# Side-chain preferences at a nanobody–aspartyl protease interface

The target was an aspartyl protease, an enzyme that cleaves peptide bonds using catalytic aspartates. The sequence may represent a single domain.

Target sequence: MRSVSIPLTLINLQDDGFHLLVEIVVFGQKLLAVVDTGASRSVFDMALVKNHIRDLEHTEETQATTLFTTSSTLQAVIPKIKIGRLVLKDYEAVALDLEAVNQAYESLGHPTIKAIIGSDLLLKYNATINYKKMKLFLYEA

The binder was a 115-residue nanobody with the starting sequence: QLQLVESGGGLVQAGGSMRLSCAASRNLTLYTVGWHRQAPGKQRELVAKIPGTTTSYADSVKGRFTISRDNTKNTVYLQMNSLKVEDTAVYYCAAFDALRLRTYWGQGTQVTVSS

Here is the predicted structure of the unmutated complex.
């Protein structure tokens, strides 16, 4: 079983604590994701998903399903995610608006994220978050 | 864990103005915050939201209502102008945490618009 080692960048959000960023490749683009063990699902920016997946089920039913939230969500299958040399195909994720997070990041001089790597992905690939080395380890099946 | 408390509701005559406040138990910077309302016998509907600094409004309130936030006070506001009897409802503050996929709701404040 081989590991994949990916650098993490620590950012300081002051009263909101510290976040860990990782570079991924999705839709042929290098993007930043936050690694979040507290997120039950991995998330991609709604605009990013809509711009690259033309046959998404975008319906009024999806918005009605989220009537009790302040943000729309959408189930999406991401064709390809690359994290270092690890390639994930047809990954089930959630699309939603990340504007609030990104504006908070921008106000403190931090880069924009397009994804959240949640516990679903971290568990599936037996992740280790190593704060001493500032690396994410993922293990191929 | 996040607590939201609405205030500022009450009775107002049609054509009048009212400002609602939503006080949060912690910083709202990472949240999308919005106002919803529920009129008697109707489903709760989104009125306004502010993900970050961008604002969005239901068509029925555009030009009359303004959502704003003051992150230094952990507070979100809804300024309601040119009020109509149809605006009568319980108004709820809500905050969405994209990192947790969780919505937090306040208890609501009654707004009654009389003719």

Numbering is sequential along each chain and follows no antibody scheme. The target site comprised a helix spanning Glu99 to Leu108, strand residues including Asp16, His19, Leu96 and Ile116, and loops bearing Asp36 to Arg41 and Thr69 to Thr73. Initially, the binder's CDR1 and CDR2 loops lay mainly along the helix, while CDR3 reached the strands and both target loops.

All structures and binding effects described here were computed, and none of the binders was made or assayed. Each candidate was built on and compared with the baseline, the best design up to that point.

## CDR1 and CDR3 at the helix and strands

The first candidate combined tyrosine 31 to phenylalanine, arginine 100 to glycine and leucine 101 to valine, and was predicted to be neutral, leaving the baseline unchanged. Binder position 31 still only grazed target Ala100. Gly100 gave up the salt bridge to target Asp36, and Val101 lay against target Leu96 instead of Arg41. Either the salt bridge contributed little or the other substitutions offset its loss.

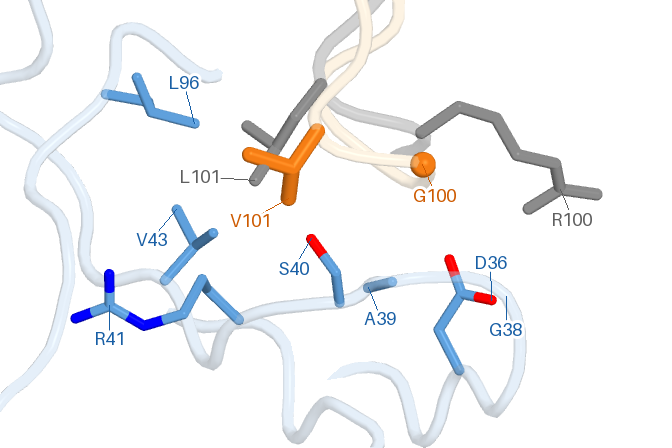
Leucine 101 to valine and arginine 100 to glycine, with old side chains in gray, new ones in orange and target residues, including Asp36, Arg41 and Leu96, in blue. Throughout, dashed lines are the polar contacts of just the one model drawn; the text goes by what most predictions agree on, which may be fewer bonds.

Leucine 30 to asparagine with leucine 99 to phenylalanine was strongly disfavored by the calculation. Binder Leu30 had rested on target Asp16, Val101 and Ala104, and Leu99 on target Val101 and Ile116. The candidate could not be placed reliably, so no new contacts were available to explain the result. A polar amide may have been a poor match for the largely nonpolar surface facing position 30.

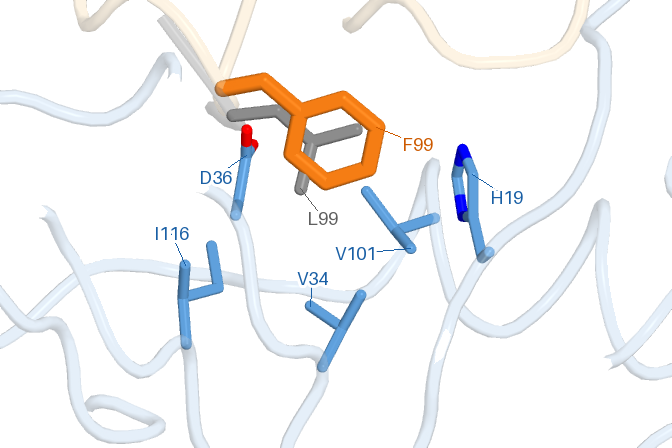
Leucine 99 to phenylalanine, superimposed on the baseline pose, near target His19, Val34, Val101 and Ile116.

With leucine 30 to phenylalanine alone, predicted affinity increased, and this candidate became the baseline. The ring kept the leucine's partners and also reached target Leu13, His19 and Tyr105, suggesting that it filled more of the space between helix and strands. Elsewhere, binder His36 met target Thr70, while binder Thr103 left target Thr69.

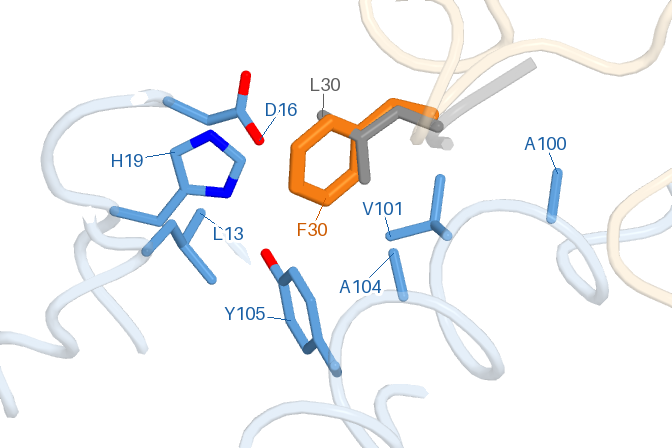
Leucine 30 to phenylalanine among target Leu13, Asp16, His19, Val101, Ala104 and Tyr105.

Threonine 29 to arginine together with leucine 99 to phenylalanine was computed to be highly favorable, and both were carried forward. Arg29 retained the contact with target Ala104 and added a salt bridge to target Asp16. Phe99 extended beyond target Val101 and Ile116 to His19 and Val34, plausibly filling a mostly hydrophobic pocket. Binder Arg100 also gained a hydrogen bond to the backbone of target Gly38. Neither substitution was isolated, but the tolerance of Phe99 here pointed to Asn30 as the likelier cause of the earlier uncertain placement.

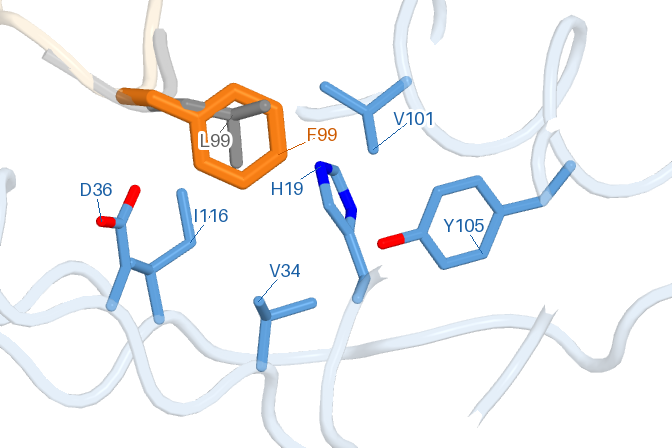
Leucine 99 to phenylalanine beside target His19, Val34, Val101 and Ile116.

Tyrosine 31 to methionine left predicted affinity essentially unchanged and was not adopted. Both side chains merely brushed target Ala100, consistent with a peripheral position. A hydrogen bond appeared between binder Asn27 and target Asp16 without evident benefit.

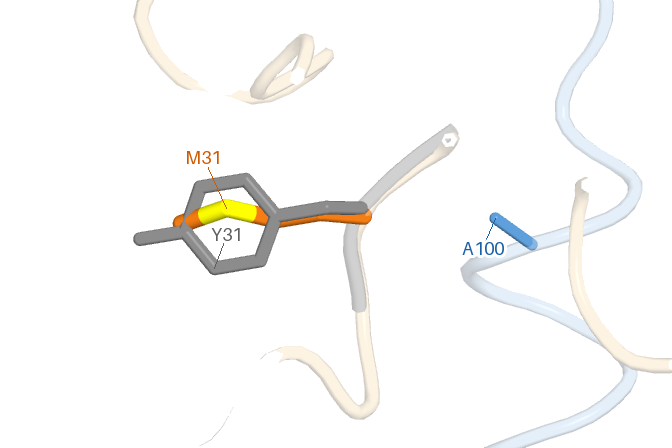
Tyrosine 31 to methionine next to target Ala100.

## CDR3 on the hydrophobic strand surface

For phenylalanine 99 to valine with leucine 101 to phenylalanine, predicted affinity decreased sharply. Phe101 spread from target Arg41 onto Val43, Val94 and Leu96, but Val99 lost target Val34 and lay against the charged Asp36. Binder Arg100 also lost its hydrogen bond to target Gly38. An underfilled pocket at position 99 was a plausible cause, although crowding by Phe101 could not be excluded.

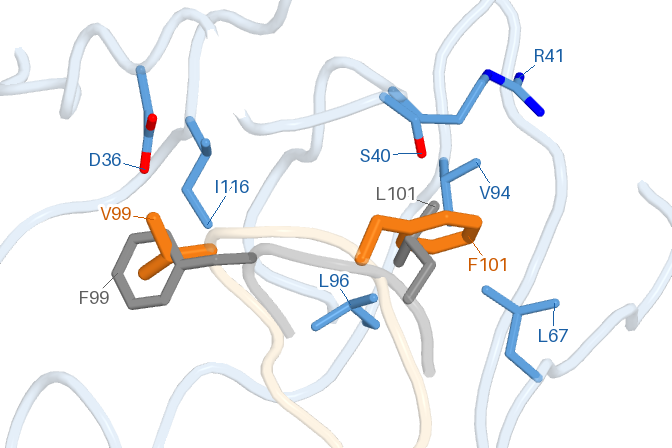
Phenylalanine 99 to valine and leucine 101 to phenylalanine, with target Asp36, Arg41, Val94, Leu96 and Ile116.

The combination of leucine 28 to threonine, tyrosine 31 to methionine and leucine 101 to isoleucine was predicted to be beneficial and became the baseline. Ile101 kept target Arg41 and added the hydrophobic Val43, Val94 and Leu96. Position 28 made no persistent contact before or after, and Met31 alone had been neutral, so Ile101 was the likeliest contributor, though it was not isolated. New hydrogen bonds also joined binder Asn27 and Pro51 to target Asp16 and Gln103, respectively, and binder Arg29 reached target Leu108.

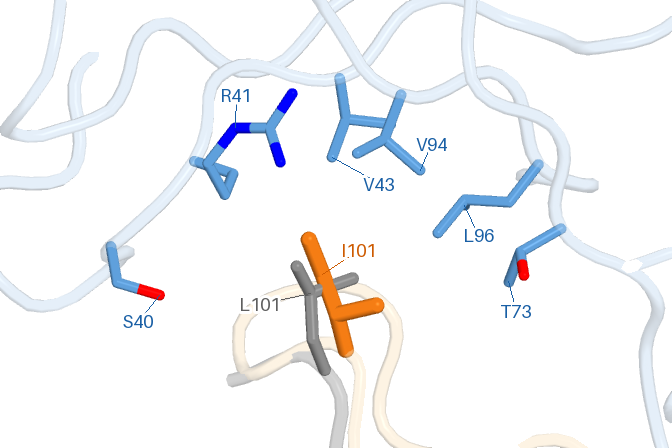
Leucine 101 to isoleucine facing target Arg41, Val43, Val94 and Leu96.

Phenylalanine 96 to isoleucine paired with phenylalanine 99 to tyrosine was computed to be highly unfavorable. Binder Phe96 had covered target Ser71, Thr73 and Leu96, whereas Ile96 found no lasting partner. Tyr99 formed a hydrogen bond to target Tyr105 but lost Val34. The penalty could have reflected the missing ring at position 96, the cost of burying a hydroxyl at position 99, or both.

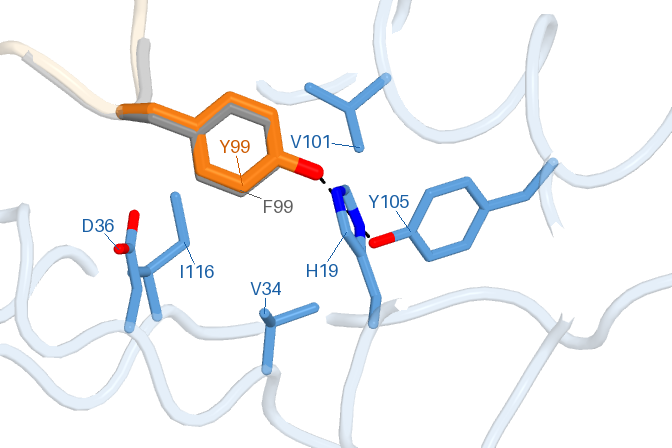
Phenylalanine 99 to tyrosine near target His19, Val34, Val101, Tyr105 and Ile116.

## Contacts with target Asp16 and Asp36

Arginine 29 to asparagine was predicted to be neutral, and the baseline kept arginine. Asn29 lost the salt bridge to target Asp16 and the close packing against Ala104 and Leu108. These contacts therefore appeared dispensable, which suggested that Phe99 had supplied most of the gain when it entered alongside Arg29.

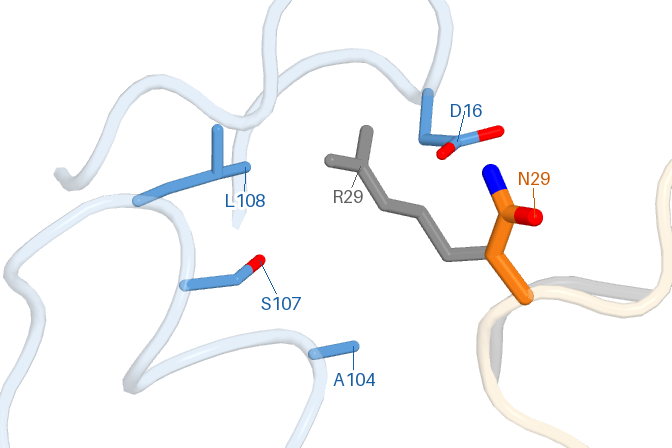
Arginine 29 to asparagine beside target Asp16, Ala104, Ser107 and Leu108.

Alanine 98 to isoleucine with arginine 100 to lysine was strongly disfavored by the calculation. Ala98 had lightly touched several mostly hydrophobic target residues, and Ile98 pressed against target Leu96 and Leu98. Lys100 kept the positive charge but held neither target Asp36 nor Gly38. Because an earlier candidate had tolerated Gly100, the lost salt bridge was an incomplete explanation, and added bulk at position 98 may have disturbed the loop.

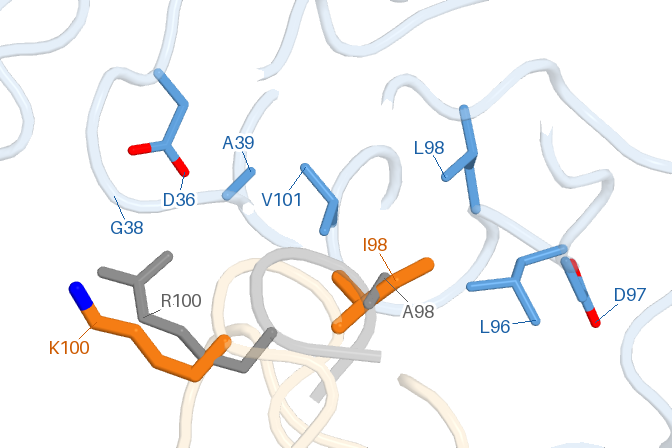
Alanine 98 to isoleucine and arginine 100 to lysine, with target Asp36, Gly38, Leu96 and Leu98.

## The target's Thr70 loop and helix face

Predicted affinity decreased when threonine 32 to leucine was combined with alanine 94 to tyrosine.

Leu32 left target Thr70 and only skimmed Ala100, while Tyr94 lost the alanine's marginal contact with target Thr70. Binder Pro51 and Thr53 both lost backbone hydrogen bonds to target Gln103, so the larger side chains may have altered how the binder sat against the helix.

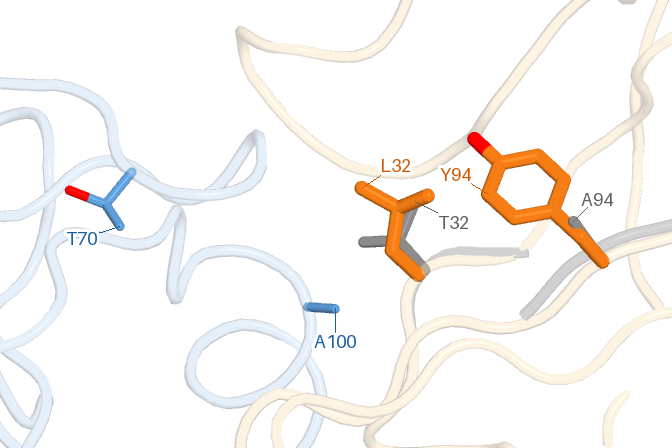
Threonine 32 to leucine and alanine 94 to tyrosine, with target Thr70 and Ala100.

Phenylalanine 30 to valine plus threonine 103 to tyrosine was predicted to be strongly deleterious. Val30 no longer reached target Leu13 or Tyr105 and made only glancing contact with Asp16, Val101 and Ala104. Binder Thr32 and His36 also left target Thr70 and Thr69. Binder position 103 had no stable target contact in either form, but an indirect effect of the tyrosine remained possible.

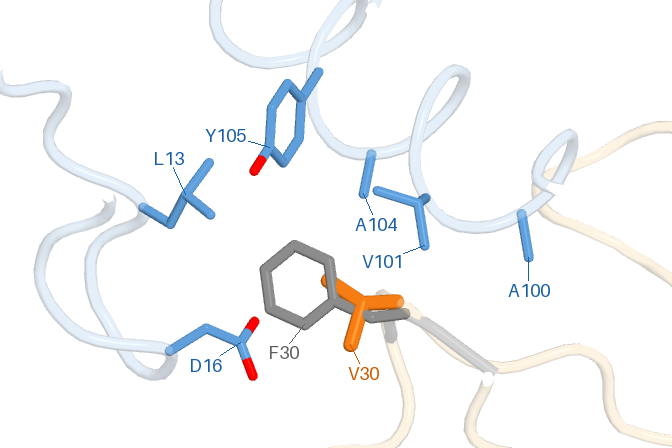
Phenylalanine 30 to valine among target Leu13, Asp16, Val101, Ala104 and Tyr105.

Proline 51 to lysine was computed to be unfavorable. Lys51 stayed against target Glu99 and Ala100 and formed salt bridges with Asp97 and Glu99, but lost the backbone hydrogen bond to target Gln103. Contacts with target Thr69, Thr73 and Leu108 lapsed elsewhere. Pairing charges requires stripping water from them, and the new pairs apparently did not repay that cost and the lost contacts.

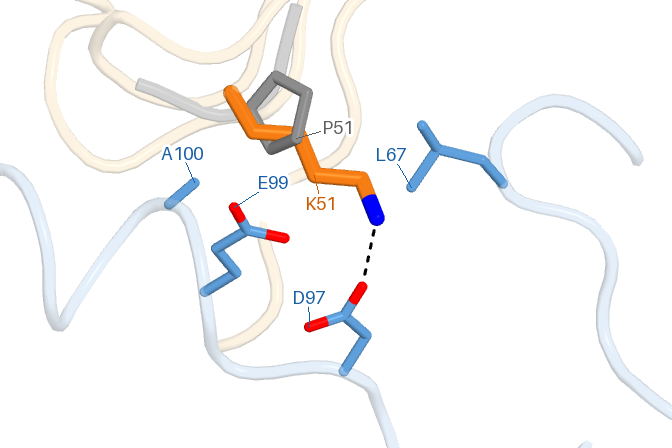
Proline 51 to lysine near target Asp97, Glu99 and Ala100.

A candidate carrying proline 51 to serine, alanine 94 to asparagine and arginine 100 to tryptophan was disfavored by the calculation. Ser51 preserved the proline's contacts, Asn94 had no steady partner, and Trp100 lay on target Gly38 without the arginine's hydrogen bond or its salt bridge to Asp36. The binder shifted and lost packing against target Thr69, Thr70 and Leu108, and no single substitution could be held responsible.

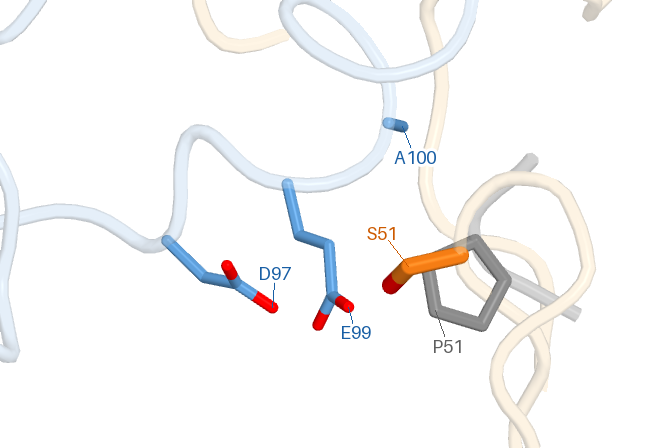
Proline 51 to serine beside target Asp97, Glu99 and Ala100.

Phenylalanine 30 to threonine was computed to be neutral and was not retained. Of the ring's target partners, only Val101 remained, and packing against target Thr69, Thr70 and Leu108 was lost elsewhere. The contacts did not explain this tolerance. The result also cautioned against blaming the smaller side chain alone for the large penalty of the Val30 and Tyr103 pair.

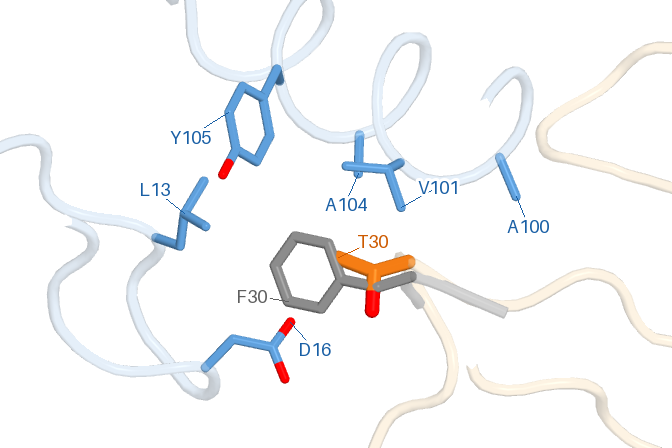
Phenylalanine 30 to threonine facing target Leu13, Asp16, Val101, Ala104 and Tyr105.

## The interface as a whole

The highest-ranked design differed from the start by Thr28, Arg29, Phe30, Met31, Phe99 and Ile101. Its predicted affinity was far higher, and its interface was modelled with confidence.

Final sequence: QLQLVESGGGLVQAGGSMRLSCAASRNTRFMTVGWHRQAPGKQRELVAKIPGTTTSYADSVKGRFTISRDNTKNTVYLQMNSLKVEDTAVYYCAAFDAFRIRTYWGQGTQVTVSS

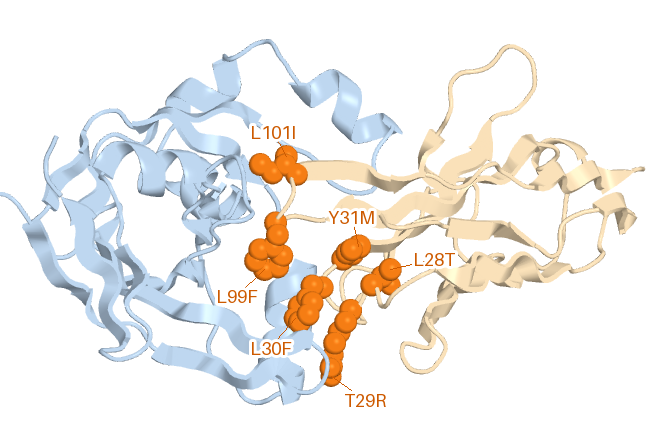
The final complex, with the target in pale blue, the binder in pale orange and side chains that differ from the start as orange spheres.

The predictions favored a hydrophobic CDR3 face: Phe99 against target His19, Val34, Val101 and Ile116; Ile101 against target Val43, Val94 and Leu96; and Phe96 across target Ser71, Thr73 and Leu96. In CDR1, phenylalanine was preferred to leucine at position 30, although threonine served about as well in a later baseline. Around this core, the favored design kept binder Pro51, Thr53 and Thr54 along the helix, Thr32 on target Thr70, and Arg100 paired with target Asp36, though that pair was not shown to be essential. Binder positions 29 and 31 tolerated the alternatives tried.

The calculation argued against lysine at binder position 51. It also disfavored candidates with valine or tyrosine at 99, isoleucine at 96, asparagine or valine at 30, lysine or tryptophan at 100, or bulkier residues at 32, 94, 98 or 103, all of which were examined only in combination. Overall, the predictions favored well-fitted nonpolar packing over additional salt bridges.